Student: The target is a DUF3850 domain-containing protein from Syntrophaceae, and its sequence is: MRHELKTDGDVFQAVLDGRKTYELRFDDRDYKIDDELLLREVKYTGEEMRNGKPLVYTGSAILVRVTHILRGPAYGLMEGWVIMSIIRAVKDSQE
The binder is a nanobody, numbered straight along the chain, and the starting design is: EVQLVESGGGLVQPGGSLRLSCAASDYPISLYLMGWYRQAPGKGREFVAAISRRGRTLYADSVKGRFTISRDNSKNTVYLQMNSLRAEDTAVYYCAADRTSDFIMDYWGQGTQVTVSS
The structures and effects we discuss are a structural model's predictions, plausible but not verified by experiment. Take D106->N in CDR3 first, with the starting design as the parent. Is this variant worth pursuing for binding?

Tutor: No, it is predicted to bind worse. In the parent, the binder's D106 forms a salt bridge with the target's K6 and packs against the target's L55. Asparagine is close in size but has no charge, so the likely loss is the attraction to K6. The model can't place the variant confidently, so its new contacts can't be read. The parent stays as it is.

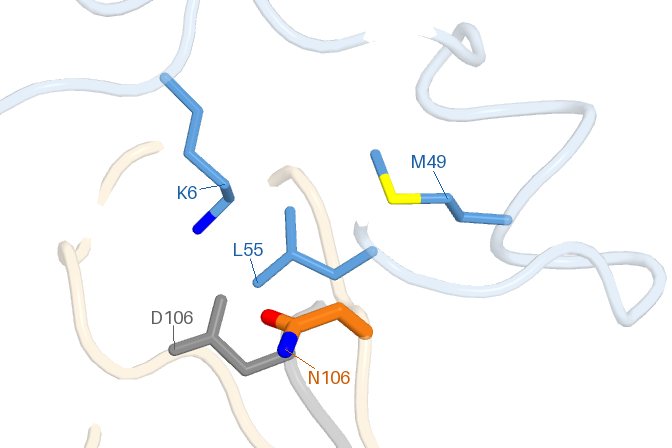
Close-up of D106->N, with the old side chain in gray, the new one in orange and the target's K6, M49 and L55 in blue. The close-ups each come from a single predicted structure, whose polar contacts are dashed; the description keeps to bonds found in a majority of the models.

Student: Next come three changes together: R54->K in CDR2, with S101->Y and D102->E in CDR3. Assess whether they damage binding to the target.

Tutor: They do; predicted binding suffers badly. In the parent, R54 packs on the target's D28, and S101 packs on D28 and hydrogen-bonds to it. D102 forms salt bridges with the target's K6 and R25 and hydrogen-bonds to the backbone of K6. Lysine and glutamate keep the charges of the residues they replace, so charge alone doesn't explain the loss. Tyrosine is much bulkier than serine and may crowd the site, but the three changes can't be separated. The parent is kept.

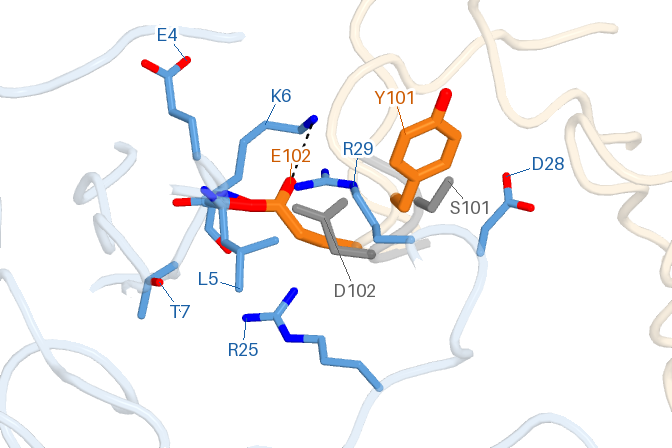
Close-up of S101->Y and D102->E, with the target's E4, L5, K6, T7, R25, D28 and R29.

Student: Now L33->M in CDR1, with S101->N and D102->W in CDR3. Does the binder attach to the target better than before?

Tutor: No, it is expected to attach far less well. L33 packs on the target's F26 in the parent, while S101 contacts D28 and D102 pairs with K6 and R25. Tryptophan is large and uncharged, so it can't replace the aspartate's salt bridges, which is a plausible part of the loss. The model gives no dependable placement, and the shares of L33->M and S101->N stay unknown. The parent is unchanged.

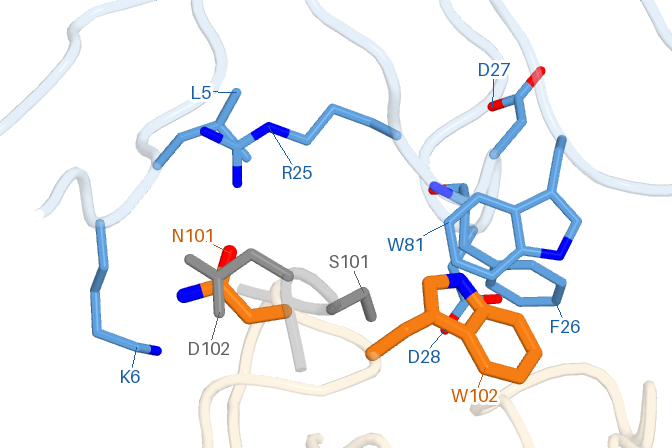
Close-up of S101->N and D102->W laid onto the earlier design's pose, with the target's L5, K6, R25, F26, D27, D28 and W81.

Student: Y32->F in CDR1 is a single change that removes one hydroxyl. Is this a worse binder than the parent?

Tutor: No, it is predicted to bind better, so it becomes the new parent. Neither Y32 nor F32 holds a steady contact with the target, so any benefit is indirect. Elsewhere, the binder's R99 gains a salt bridge with the target's E4, though it also sits near the like-charged R40. Meanwhile R45 stops packing on the target's N51, and W108 loses its hydrogen bond to the backbone of M49. These shifts don't show why the balance is favorable.

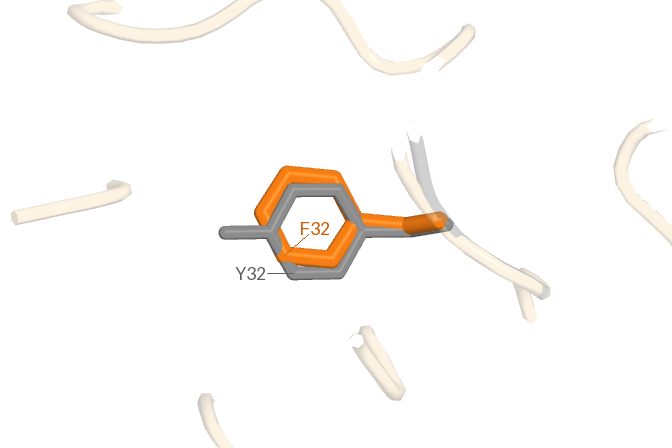
Close-up of Y32->F, with no target residue near enough to be drawn.

Student: With F32 in the parent, consider R53->Q in CDR2 plus F103->I and D106->G in CDR3. Would they help or hurt the interaction?

Tutor: Hurt, and by a large predicted margin. R53 forms a salt bridge and hydrogen bonds with the target's D28, F103 packs on the target's F26 and W81, and D106 pairs with K6. The variant gives up a positive charge, an aromatic ring and a negative charge at once. Any of these could matter, and the model offers no reliable pose to tell them apart. The F32 parent stays.

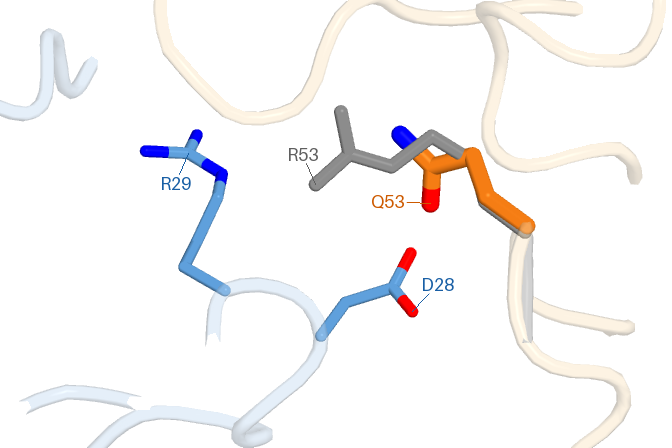
Close-up of R53->Q laid onto the earlier design's pose, with the target's D28 and R29.

Student: Another set of three: R56->I in CDR2, with R99->M and F103->L in CDR3. Is this variant worth pursuing?

Tutor: No, it is predicted to bind much worse. R56 forms a salt bridge with the target's E79 and packs on F26 and G80, while R99 pairs with E4. Isoleucine and methionine carry no charge, so both salt bridges should go. F103->L also swaps a ring for a smaller aliphatic side chain beside F26 and W81. The blame can't be divided, and the pose is uncertain. The parent holds.

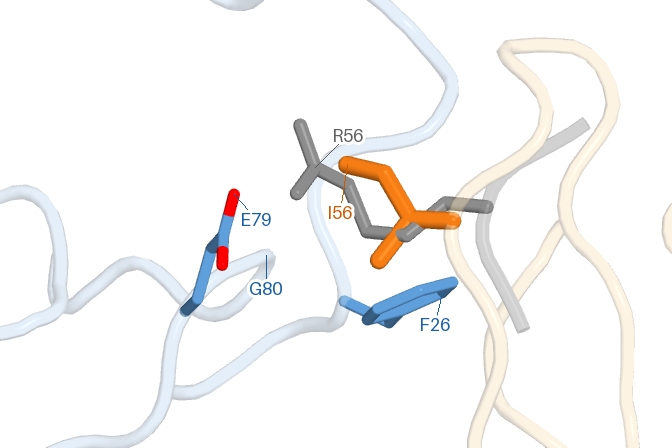
Close-up of R56->I, with the target's F26, E79 and G80.

Student: D102 has appeared only in groups so far. Assess whether D102->L alone damages binding.

Tutor: It does; the predicted loss is large. In the current parent, D102 forms a salt bridge with the target's K6, packs on it and hydrogen-bonds to its backbone. Leucine is similar in size but nonpolar, so it can offer neither the charge nor the hydrogen bond, which probably explains the drop. The model is unsure where this variant sits. The parent is retained.

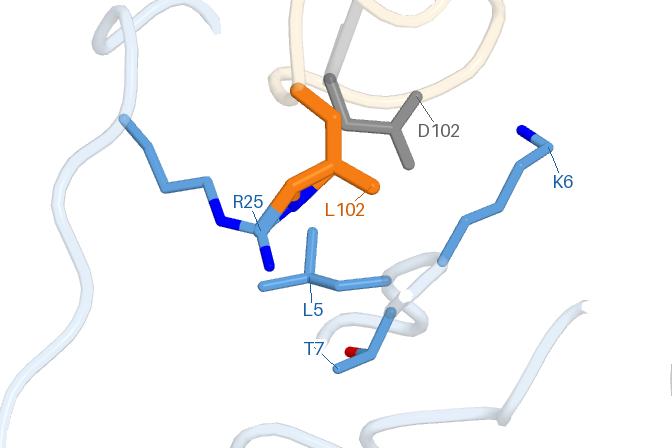
Close-up of D102->L, with the target's L5, K6, T7 and R25.

Student: What about D98->G together with D102->N, both in CDR3? Does the binder attach better than before?

Tutor: No, it is predicted to attach far less well. Both aspartates form salt bridges with the target's K6 in the parent. Glycine and asparagine are neutral, so the variant removes two negative charges facing one lysine, a likely reason for the loss. No trustworthy pose emerges, and this pair alone can't say which change costs more. The parent stays.

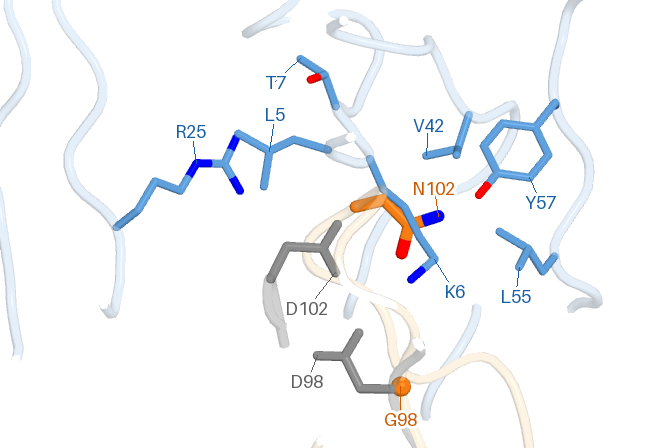
Close-up of D98->G and D102->N laid onto the earlier design's pose, with the target's L5, K6, T7, R25, V42, L55 and Y57.

Student: Turning to the residues around D28: R53->K and R54->E in CDR2, and S101->E in CDR3. Is this a worse binder than the parent?

Tutor: Yes, it is predicted to bind far worse. In the parent, R53 has a salt bridge with the target's D28, R54 makes a backbone hydrogen bond to it, and S101 hydrogen-bonds to it as well. Two new glutamates near an aspartate should repel it, whereas R53->K at least keeps the positive charge. That points toward the glutamates without proving it, since the pose is unclear. The parent remains.

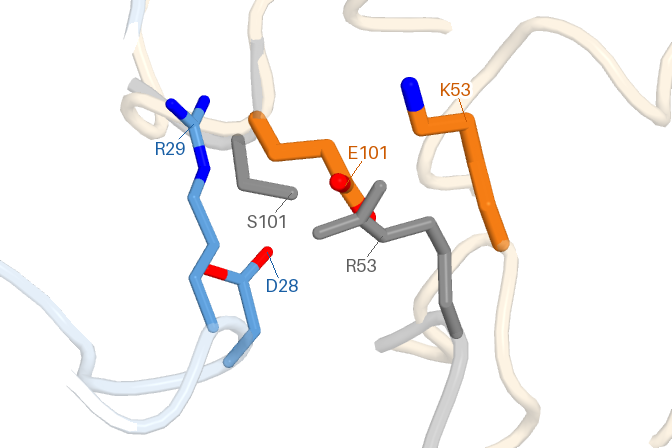
Close-up of R53->K and S101->E, with the target's D28 and R29.

Student: Now D102->N by itself. Would it help or hurt?

Tutor: Hurt, though the predicted loss is smaller than when D98->G came with it, so D98 appears to matter too. N102 keeps the hydrogen bond to the backbone of the target's K6 and packs on L5, K6 and R25, but its salt bridge with K6 is gone. The missing charge is the likeliest cause. Contacts also slip elsewhere: S52 leaves F26, F103 leaves W81 and D106 leaves L55. The parent is kept.

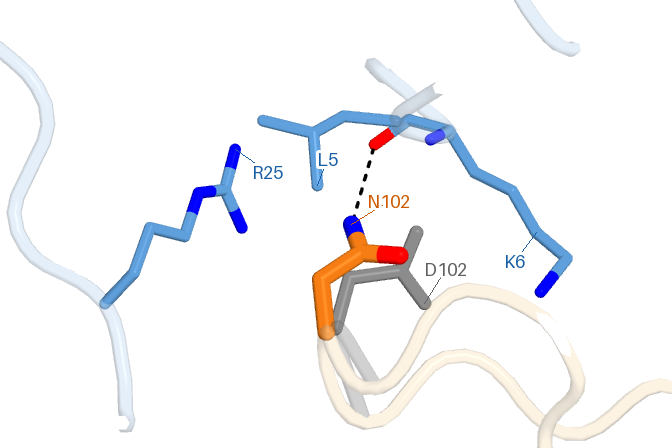
Close-up of D102->N, with the target's L5, K6 and R25.

Student: L58->D, at the end of CDR2, swaps a greasy side chain for a charged one. Is it worth pursuing?

Tutor: No, it is predicted to bind worse. L58 makes only slight contact with the target's M78 and W81, and D58 has no steady contact at all. An acidic group is probably a poor match for those largely nonpolar neighbors. The binder's R45 also loses its packing on R50 and its backbone hydrogen bonds to R50 and N51, while I104 gains packing on G46. The parent doesn't change.

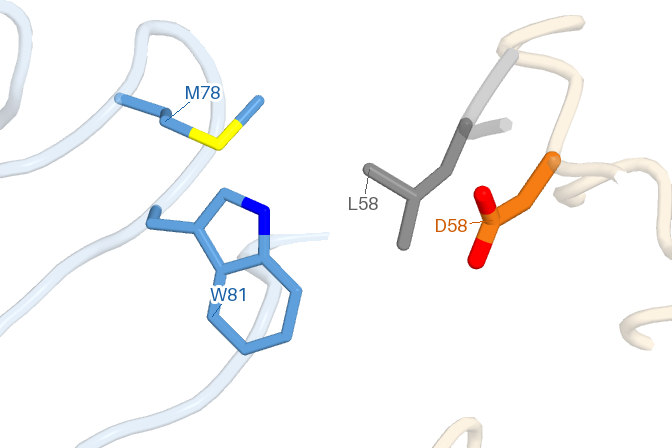
Close-up of L58->D, with the target's M78 and W81.

Student: Then L31->S in CDR1, R53->K in CDR2 and S101->V in CDR3, all at once. Assess whether they damage binding.

Tutor: They don't; predicted binding improves, and this variant becomes the parent. That is surprising from the contacts. K53 keeps a backbone hydrogen bond to the target's D28 but loses the salt bridge, and R56 lets go of E79 and G80. V101 gives up serine's hydrogen bond to D28 and sits lightly near L5, F26, D28 and R29. Its nonpolar side chain may suit L5 and F26, but residue 31 has no steady contact before or after, and the gain can't be assigned to any one change.

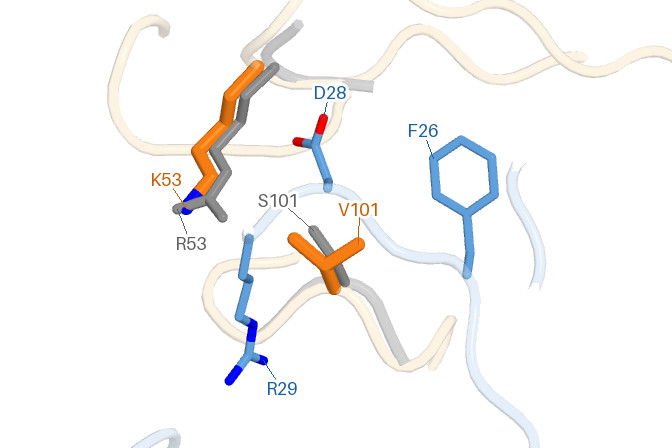
Close-up of R53->K and S101->V, with the target's F26, D28 and R29.

Student: From that parent, I29->V in CDR1 and K53->P in CDR2. Does the binder attach better than before?

Tutor: Yes, it is predicted to attach better, and the parent moves on again. P53 loses the backbone hydrogen bond to the target's D28 and stays only loosely beside it, but neighboring R54 picks up a backbone hydrogen bond to the same residue. Residue 29 has no steady contact in either form. So D28 is still held, but the contacts don't explain the net gain or divide it between the changes.

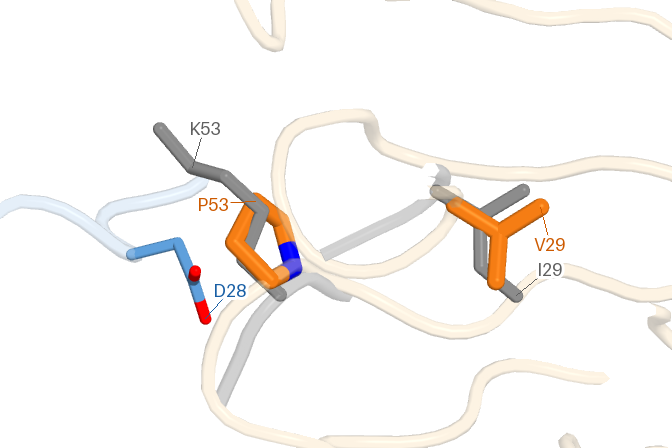
Close-up of I29->V and K53->P, with the target's D28.

Student: Back to CDR3 with D102->T. Threonine is polar but neutral. Is this a worse binder than the parent?

Tutor: Yes, and the predicted loss is large. T102 packs on the target's L5 and K6, but both the salt bridge with K6 and the hydrogen bond to its backbone disappear. As with leucine and asparagine, the lost negative charge is the likely problem. R99 also loses a hydrogen bond to the target's Y57. The parent stays.

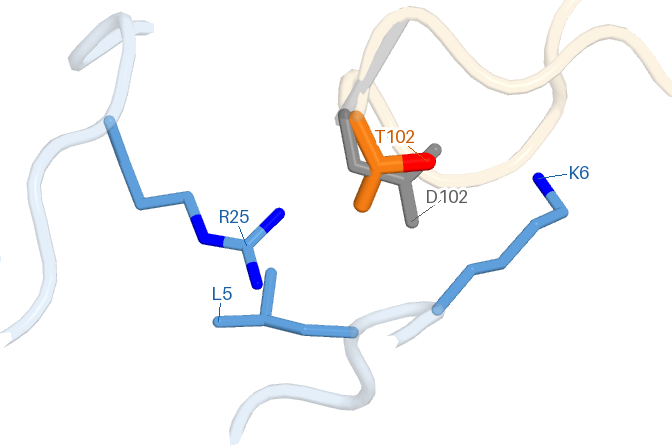
Close-up of D102->T, with the target's L5, K6 and R25.

Student: And T100->G, two residues earlier. Would it help or hurt?

Tutor: Hurt, again by a large predicted margin. T100 packs on the target's E4 and hydrogen-bonds to K6. Glycine has no side chain to do either, which probably accounts for much of the loss, and its backbone hydrogen bond to R29 doesn't compensate. R99 also loses its salt bridge with E4 and its hydrogen bond to Y57. The parent is retained.

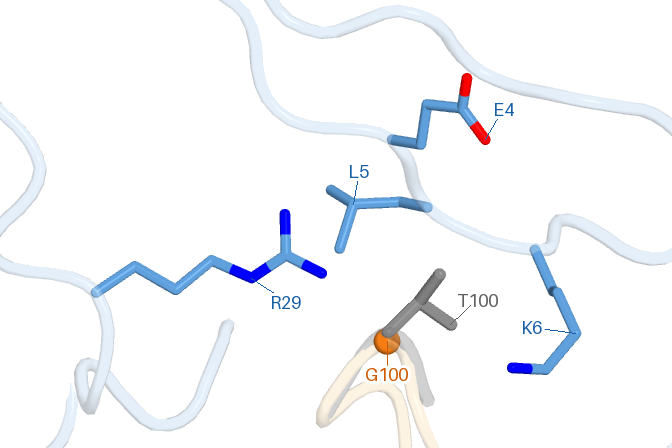
Close-up of T100->G, with the target's E4, L5, K6 and R29.

Student: F103->Y keeps the ring and adds a hydroxyl. Is this variant worth pursuing?

Tutor: No, it is predicted to bind far worse, even though it gains contacts. Y103 still packs on the target's F26 and adds a hydrogen bond to D28, and D102 gains a backbone hydrogen bond to R25. What goes is the packing on W81. The extra polar group may fit poorly in this aromatic spot. The parent holds.

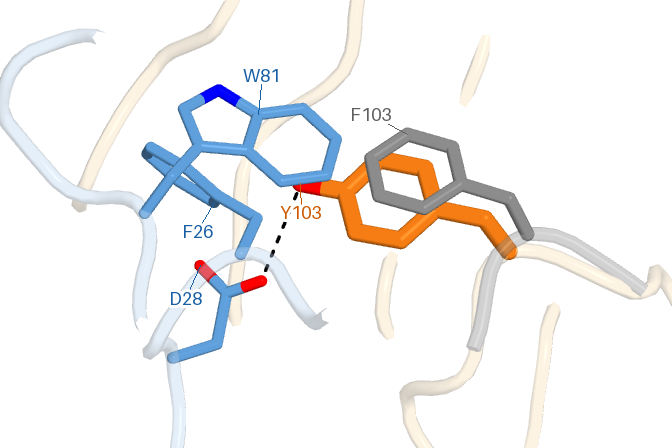
Close-up of F103->Y, with the target's F26, D28 and W81.

Student: Now L33->A in CDR1, S52->V in CDR2 and R99->Q in CDR3. Assess whether they damage binding.

Tutor: They do; the predicted loss is large. S52 hydrogen-bonds to the target's D28, and R99 forms a salt bridge with E4 and a hydrogen bond to Y57. Valine's side chain can't hydrogen-bond and glutamine has no charge, so both anchors probably weaken. L33 has no steady contact in this parent. With no dependable pose, the effects can't be separated, and the parent is unchanged.

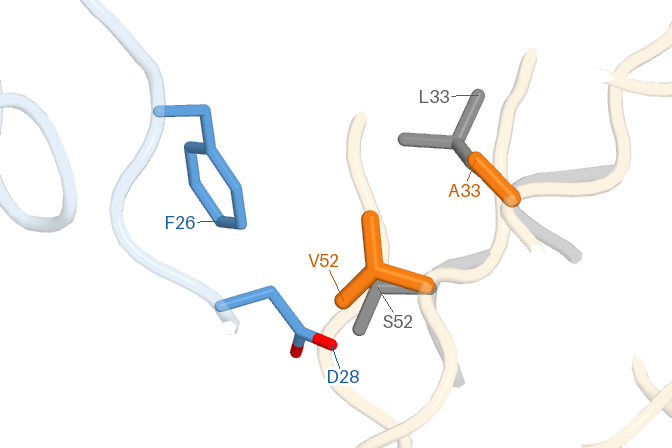
Close-up of L33->A and S52->V, with the target's F26 and D28.

Student: L33->Y alone, then. Does the binder attach better than before?

Tutor: No, it is predicted to attach much less well. Since L33 doesn't steadily touch the target in the parent, no lost contact explains this. Tyrosine's extra bulk may disturb the loops around it, but the uncertain pose can't confirm that. The parent stays.

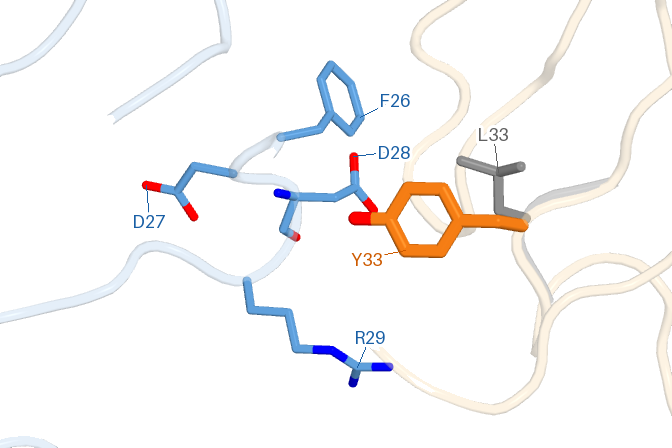
Close-up of L33->Y laid onto the earlier design's pose, with the target's F26, D27, D28 and R29.

Student: Which design is the overall best?

Tutor: The parent that came out of I29->V and K53->P. Relative to the start it carries I29->V, L31->S, Y32->F, R53->P and S101->V, and it is predicted to bind far better, with a confidently modelled interface.
The final sequence is: EVQLVESGGGLVQPGGSLRLSCAASDYPVSSFLMGWYRQAPGKGREFVAAISPRGRTLYADSVKGRFTISRDNSKNTVYLQMNSLRAEDTAVYYCAADRTVDFIMDYWGQGTQVTVSS

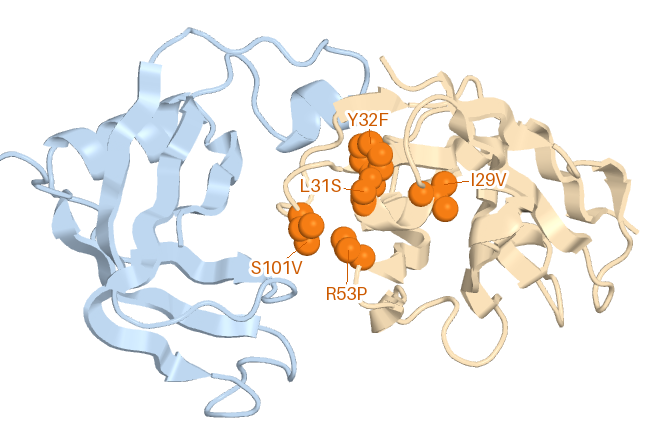
The whole final complex, with the target in pale blue, the binder in pale orange and the side chains that differ from the start as orange spheres.

Student: So what does this target want from a binder?

Tutor: The predictions favor negative charge around the target's K6. D98, D102 and D106 all form salt bridges with it. D102 is the best tested: leucine, asparagine and threonine each lose on their own, and glutamate and tryptophan fail in groups. T100 should keep a side chain that can reach E4 and K6.

Position 103 favors a plain aromatic ring against F26 and W81. Tyrosine fails alone, and isoleucine and leucine fail in groups. Position 58 favors a nonpolar side chain over an acid.

Around D28, the final design relies on S52 and R54. Acidic residues there look unwise, though they were tried only together. The arginine at 53 seems dispensable, since lysine and then proline appear in improved variants, and valine at 101 is tolerated at least. R99, opposite E4, probably needs its positive charge, but it was changed only in groups.

Y37, R45 and W108 pack on R50, and I104 packs on K6 and M49; none was varied, so their importance is untested. Finally, residues that don't touch the target still count: Y32->F helps and L33->Y hurts, so the predictions favor leaving L33 alone.